Designing a nanobody against the PchF carrier domain

The target is the carrier domain of PchF, a synthetase that helps Pseudomonas aeruginosa make the siderophore pyochelin.

Target sequence: APADELENALLALWREVLDNPSLGVEQDFFGAGGDSLLIAQLIARLRERLESARRHPFDRLLRWALSQPTPRGLAERLRSAP

Starting nanobody (VHH) sequence: QVQLVESGGGLVQAGGSLRLSCAASGRNLSIIPAGWFRQAPGKEREFVAVVKWSDGSTDYAHSVKGRFTISRDNAKNTVYLQMNSLKPEDTAVYYCAVAVRITEDTYELYWGQGTQVTVSS

Computed backbone of the complex, before any changes:
């Protein structure tokens, strides 16, 4: 279960982009059939939806997501960034 | 290695249409995901449209849905973006992108150089 609004928003995006409503907060994006183009789509949508994500450049968010490709992992990275 | 070349941009009046092309070399676009993003001056890159590898389905940004259509021509190894009912807010550099699997666990994202679209009121 998502721990906060940020994890919940990321989980919703995982489920939308991968078209799979059963995915959890620990689900690896690539393990669920994703690819780097779909992560780029996800990051663009995240920036549209969350002010806290808009604080970071698109390329930075993309690199973070590629290195920690789970809803919880990316959320942790976003929480720890200024 | 993938090289992507966008073309078809230009200046058009509001309400008009343009068709963008993205020609690939080095990889067959019919078997890899392809999409379009755009970046307006002073803004970050945003998603426009994608054709997915898994089933060939398409998805669009809300702001362009119903006006833009992504498609592929496998014989020409080219992906297209048909843009109808253009608005000044569609003004941007449009980028083609593809995802390429490098290893079983690693993907790369390749971008074209971009093509300018300018919509005047």
């Amino acid at each position: 279960a998502p721990a906060d609004e940020l994890e919940n928003a990321l989980l919703a995006l995982w489920r939308e982009v991968l078209d799979n409503p059963s995915l959890g907060v620990e689900q690896d994006f690539f393990g669920a059939g994703g690819d780097s183009l779909l992560i780029a789509q996800l990051i663009a949508r995240l920036r549209e939806r969350l002010e806290s994500a808009r604080r970071h450049p698109f390329d930075r968010l993309l690199r973070w997501a590629l290195s920690q490709p789970t809803p919880r992992g990316l959320a942790e990275r976003l929480r720890s960034a200024p | 290695q993938v090289q992507l070349v966008e073309s078809g941009g230009g200046l058009v009046q509001a309400g008009g249409s343009l068709r963008l092309s993205c020609a690939a070399s080095g990889r067959n676009l019919s078997i890899i995901p392809a999409g379009w993003f755009r970046q307006a001056p002073g803004k970050e890159r945003e998603f426009v449209a994608v054709v997915k590898w898994s089933d060939g389905s398409t998805d669009y940004a809300h702001s362009v849905k119903g006006r833009f259509t992504i498609s592929r021509d496998n014989a020409k190894n080219t992906v297209y973006l048909q843009m109808n009912s253009l608005k000044p807010e569609d003004t941007a550099v449009y980028y083609c992108a593809v995802a390429v699997r490098i290893t079983e666990d690693t993907y790369e994202l390749y971008w074209g150089q971009g093509t300018q679209v300018t919509v005047s009121s």

The site centres on the target's loop residue Asp35 and the helix that follows, including Ser36, Leu37, Leu38, Ala40, Gln41 and Arg45, with Phe30, Arg47 and Phe58 around it. Residues are numbered sequentially along each chain, without an antibody numbering scheme. All structures and binding outcomes here are computed predictions, and none has been measured. Each design alters the current lead, initially the starting nanobody.

The first design has asparagine in place of the binder's Glu108, in CDR3. Predicted binding strength seems level with the current lead, which stays. Either residue hydrogen-bonds to the target's Ser36 through its own backbone, so the side chain probably matters little. Elsewhere, the binder's Trp111 meets the target's Phe58, while binder Lys52 loses a hydrogen bond to the backbone of target Val17.

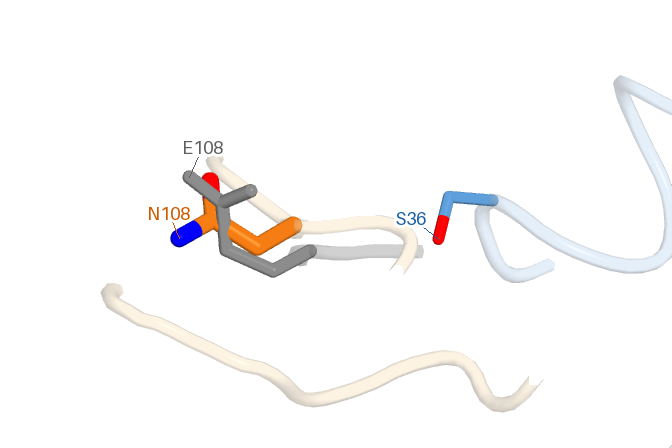
Asparagine in place of Glu108 beside the target's Ser36, with the old side chain gray, the new one orange and target residues blue. These views use one predicted model apiece and draw its polar contacts as dashes; some don't hold up in repeat predictions, and the text doesn't count them.

With aspartate in place of the binder's Gly35, in CDR1, the predicted hold on the target loosens greatly, and the substitution is dropped. The glycine only grazes the target's Leu37, and the variant has no reliable placement. A charged side chain may find neither room nor a partner beside that leucine.

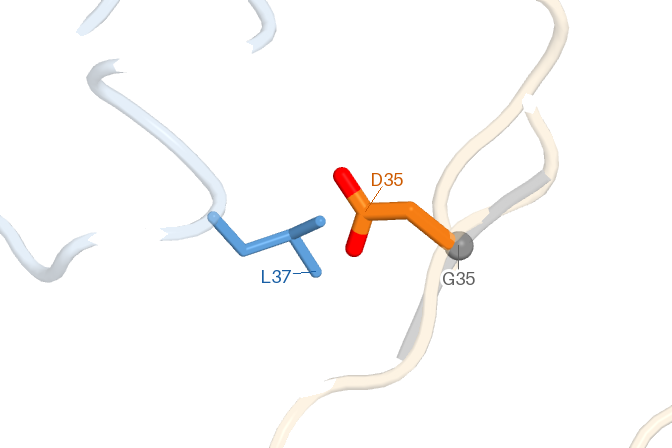
Aspartate in place of Gly35, overlaid on the earlier pose near the target's Leu37.

Should glycine stand in place of the binder's Asp59, in CDR2, affinity will probably fall steeply. The aspartate hydrogen-bonds to the target's Gln41 and forms a salt bridge with its Arg45. Glycine can supply neither side-chain interaction, and the model cannot settle on a complex.

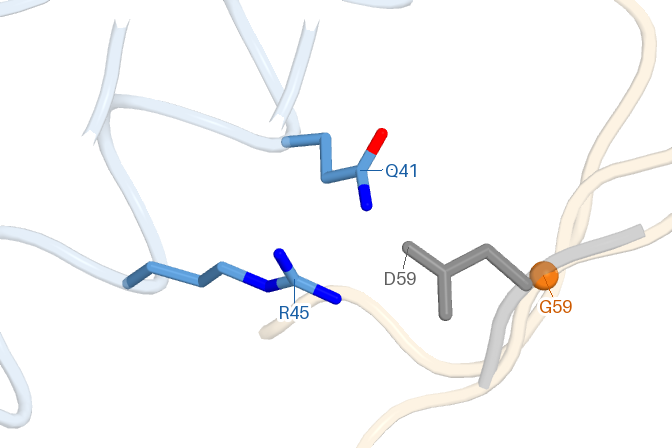
Glycine in place of Asp59, overlaid on the earlier pose with the target's Gln41 and Arg45.

With serine in place of the same Asp59, computed affinity also goes far down. The binding arrangement is again uncertain, although serine can form hydrogen bonds. Together, these results suggest that the position needs the carboxylate's charge and reach, and the current lead keeps Asp59.

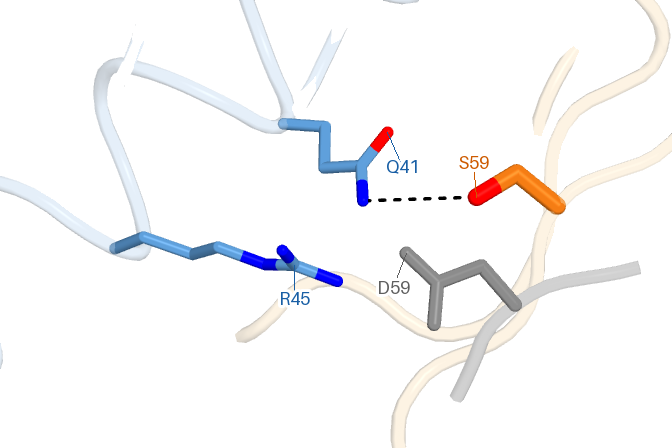
Serine in place of Asp59, with the target's Gln41 and Arg45.

The design with phenylalanine in place of the binder's Tyr107, in CDR3, is predicted to bind better and becomes the current lead. Tyrosine rests against the target's Phe30 and Asp35, whereas phenylalanine lies against Phe30 and Ser36. The aromatic contact survives, and removing the hydroxyl may spare the cost of partly burying a polar group. The binder's Trp111 also meets the target's Phe58, though that contact appeared earlier without a net gain.

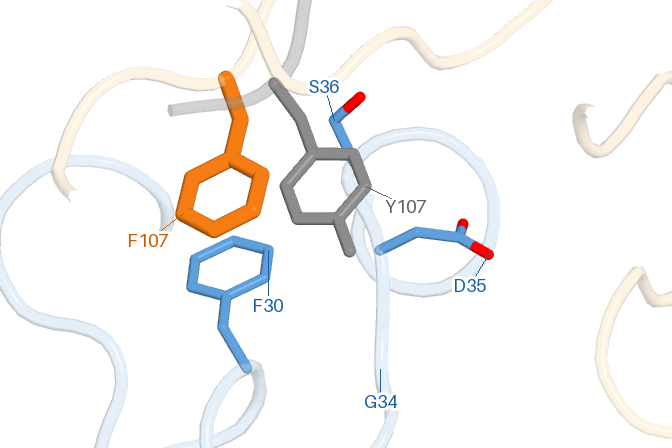
Phenylalanine in place of Tyr107, among the target's Phe30, Gly34, Asp35 and Ser36.

For alanine in place of the binder's Val50, in CDR2, modelled binding strength is far below that of the current lead. Valine sits against the target's Leu37, and the alanine variant yields no dependable complex. Trimming the side chain probably leaves a gap in the nonpolar surface around that leucine, so valine stays.

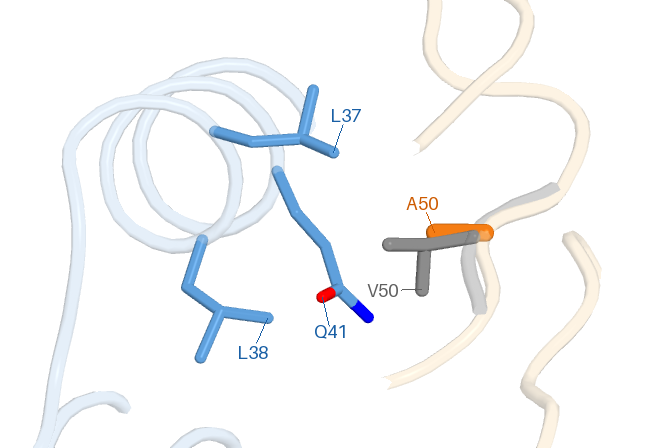
Alanine in place of Val50, overlaid on the earlier pose by the target's Leu37, Leu38 and Gln41.

With phenylalanine in place of the binder's Leu109, in CDR3, the predicted hold loosens sharply, and the substitution is discarded. Leucine fits against the target's Ser36 and Leu37, while the variant cannot be placed with confidence. Both side chains are hydrophobic, so the likely difficulty is the size and shape of the rigid ring.

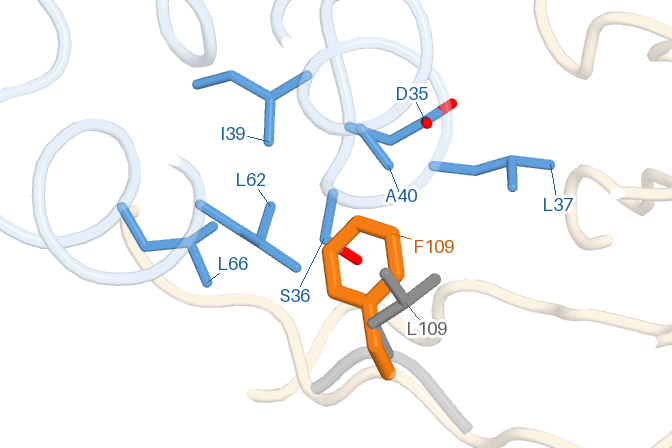
Phenylalanine in place of Leu109, overlaid on the earlier pose near the target's Ser36, Leu37, Ala40 and Leu62.

Given serine in place of the binder's Pro33, in CDR1, affinity is expected to increase, and this design becomes the current lead. Proline merely leans on the target's Asp35, whereas serine hydrogen-bonds to it, a plausible source of the gain. The surroundings shift too. The binder's Ile32 reaches Asp35 and its Ala97 reaches target Leu37, while binder Phe37, Glu44 and Arg45 lose contact with target Leu37, Pro57 and Phe58, respectively.

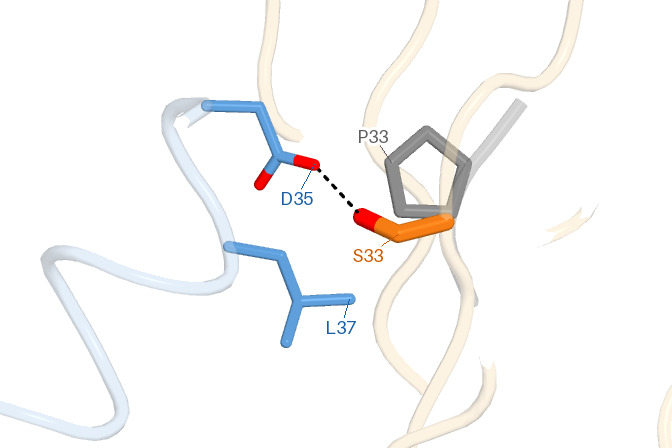
Serine in place of Pro33, beside the target's Asp35 and Leu37.

With tyrosine in place of the binder's Leu109, computed affinity drops a long way. No trustworthy arrangement replaces leucine's fit against the target's Ser36 and Leu37. As with phenylalanine, the space seems ill suited to an aromatic ring, and leucine is retained.

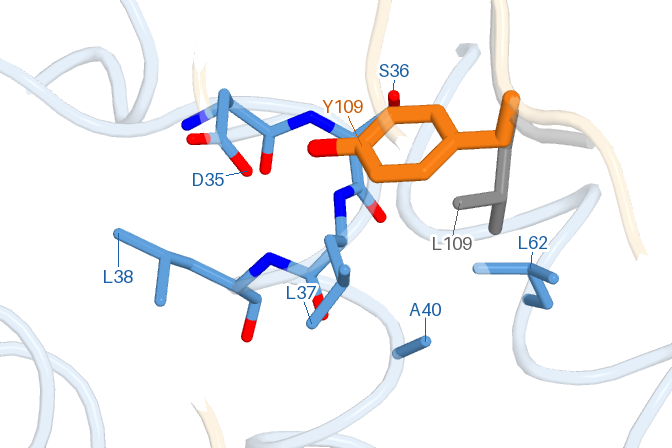
Tyrosine in place of Leu109, overlaid on the earlier pose near the target's Ser36, Leu37, Ala40 and Leu62.

The design with methionine in place of the binder's Ala97, in CDR3, is predicted to bind much worse and is set aside. Alanine's methyl group already touches the target's Leu37 in the current lead. The variant's position is unresolved, but a much longer side chain would plausibly crowd that contact.

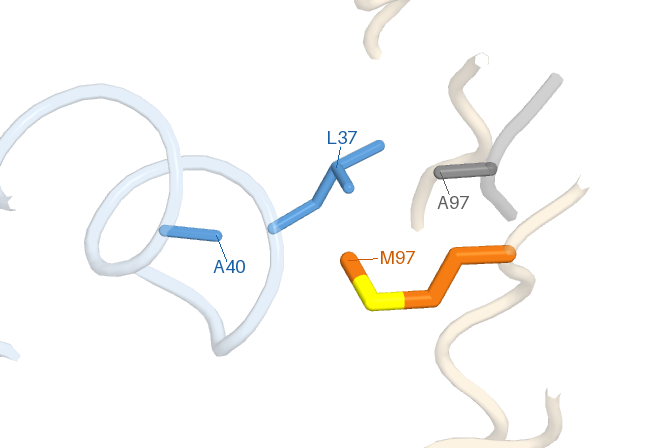
Methionine in place of Ala97, with the target's Leu37 and Ala40.

For aspartate in place of the binder's Ser33, predicted binding strength is lower than for the current lead. The new residue touches the target's Asp35 and Leu37, but the hydrogen bond to Asp35 gives way to a close pairing of negative charges, which probably repel. The binder's Val50 and Ala99 also lose contact with target Leu38 and Asp35, respectively, while binder Arg45 regains target Phe58.

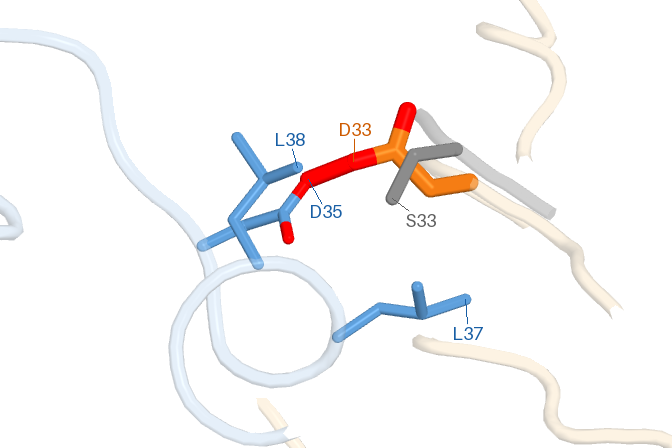
Aspartate in place of Ser33, by the target's Asp35, Leu37 and Leu38.

With histidine in place of the binder's Ser33, the modelled hold loosens. Histidine keeps a hydrogen bond to the target's Asp35 and lies against Asp35, Leu37 and Leu38, but binder Val50 loses its contact with Leu38. A hydrogen bond alone is apparently not enough, and the ring's bulk may disturb the neighbouring fit.

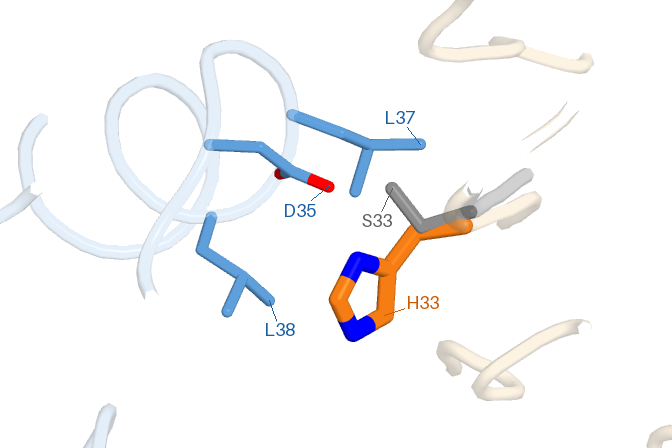
Histidine in place of Ser33, by the target's Asp35, Leu37 and Leu38.

Should phenylalanine stand in place of the binder's Ser33, affinity will probably decrease greatly. No convincing complex emerges, and this large ring cannot replace serine's hydrogen bond to the target's Asp35. The series points to a small, uncharged hydrogen-bond donor here, and serine stays.

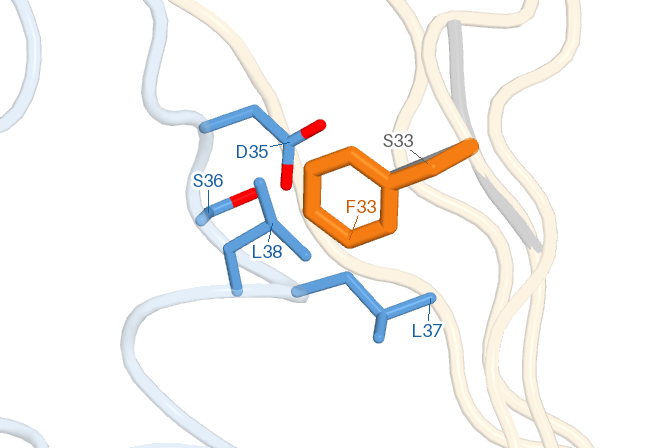
Phenylalanine in place of Ser33, overlaid on the earlier pose with the target's Asp35, Ser36, Leu37 and Leu38.

With serine in place of the binder's Ile32, in CDR1, predicted affinity goes up, making this the current lead. Isoleucine offers the target's Asp35 only a nonpolar surface, while serine keeps the contact and adds a hydrogen bond, which likely suits the acid better. Around the target's Leu37, the binder's Phe37 and Ala99 come into contact as Ala97 withdraws.

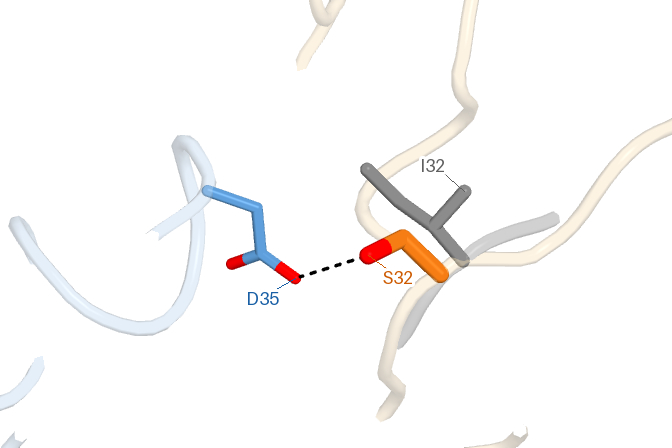
Serine in place of Ile32, next to the target's Asp35.

The design with serine in place of the binder's Ala99, in CDR3, is predicted to bind about the same and is not carried forward. Serine keeps alanine's contacts with the target's Asp35 and Leu37 and adds hydrogen bonding to Ser36, including its backbone. The contacts do not explain the lack of gain, though the cost of stripping water from the hydroxyl could offset them.

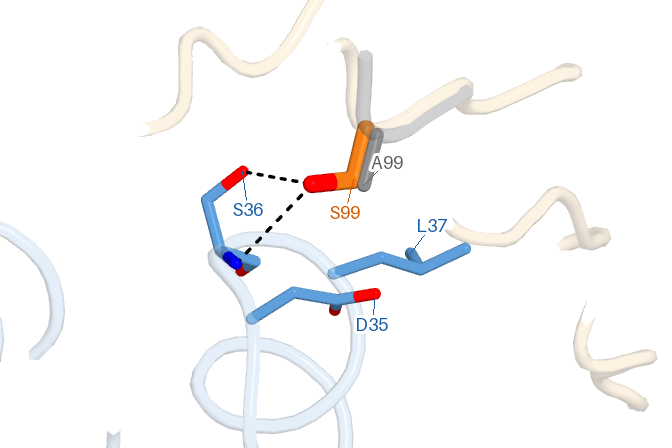
Serine in place of Ala99, with the target's Asp35, Ser36 and Leu37.

For glutamate in place of the binder's Asp105, in CDR3, computed binding strength seems level with the current lead, so aspartate stays. Either acid only brushes the target's Phe30, and the extra length finds no new partner.

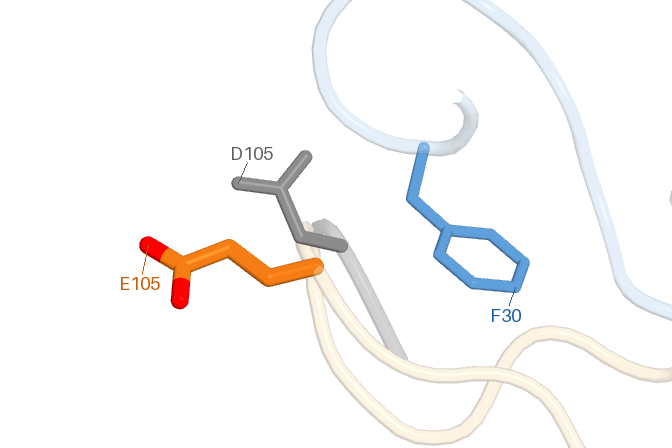
Glutamate in place of Asp105, near the target's Phe30.

With alanine in place of the binder's Glu108, the predicted hold is essentially unchanged, and glutamate is kept. The hydrogen bond from this residue's backbone to the target's Ser36 persists, as it did with asparagine, supporting the view that the main chain does the work.

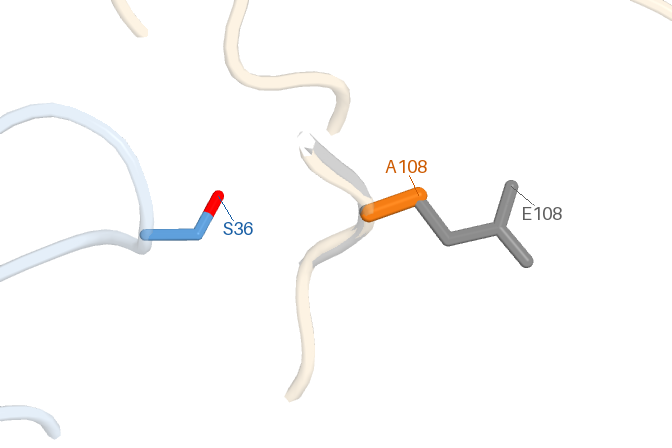
Alanine in place of Glu108, beside the target's Ser36.

The best design overall carries serine in place of Ile32, serine in place of Pro33 and phenylalanine in place of Tyr107. It is predicted to bind far better than the starting nanobody, and its interface is modelled with confidence.

Final sequence: QVQLVESGGGLVQAGGSLRLSCAASGRNLSISSAGWFRQAPGKEREFVAVVKWSDGSTDYAHSVKGRFTISRDNAKNTVYLQMNSLKPEDTAVYYCAVAVRITEDTFELYWGQGTQVTVSS

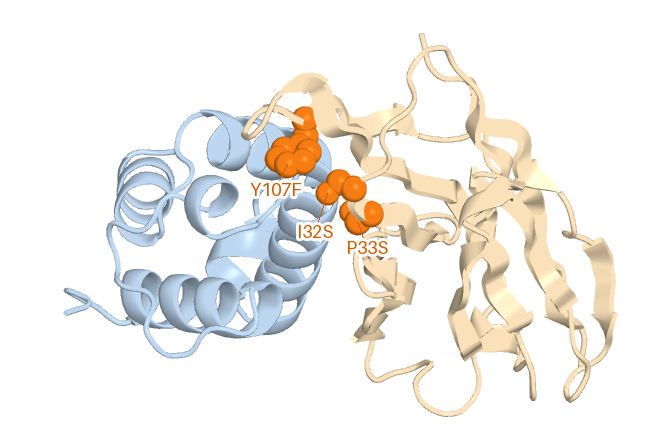
The whole final complex, with the target pale blue, the binder pale orange and the side chains that differ from the start as orange spheres.

The predictions favor a binder that offers the target's Asp35 small, neutral hydrogen-bond donors, here serines at binder positions 32 and 33. They favor an acid at 59 facing the target's Gln41 and Arg45, and phenylalanine at 107 against its Phe30. The target's Leu37 wants a close nonpolar fit, supplied by the binder's Phe37, Val50, Ala99 and Leu109. Binder Phe47 against target Gln41, and binder Glu44 and Trp111 by target Phe58, add framework support that no substitution has tested.

Binder position 108 contributes through its backbone and tolerates the side chains tried, as do 99 and 105. The predictions argue against an acid or a bulky ring at binder position 33, aspartate at 35, a long side chain at 97 and aromatic rings at 109, and against shrinking Val50 or removing the charge of Asp59.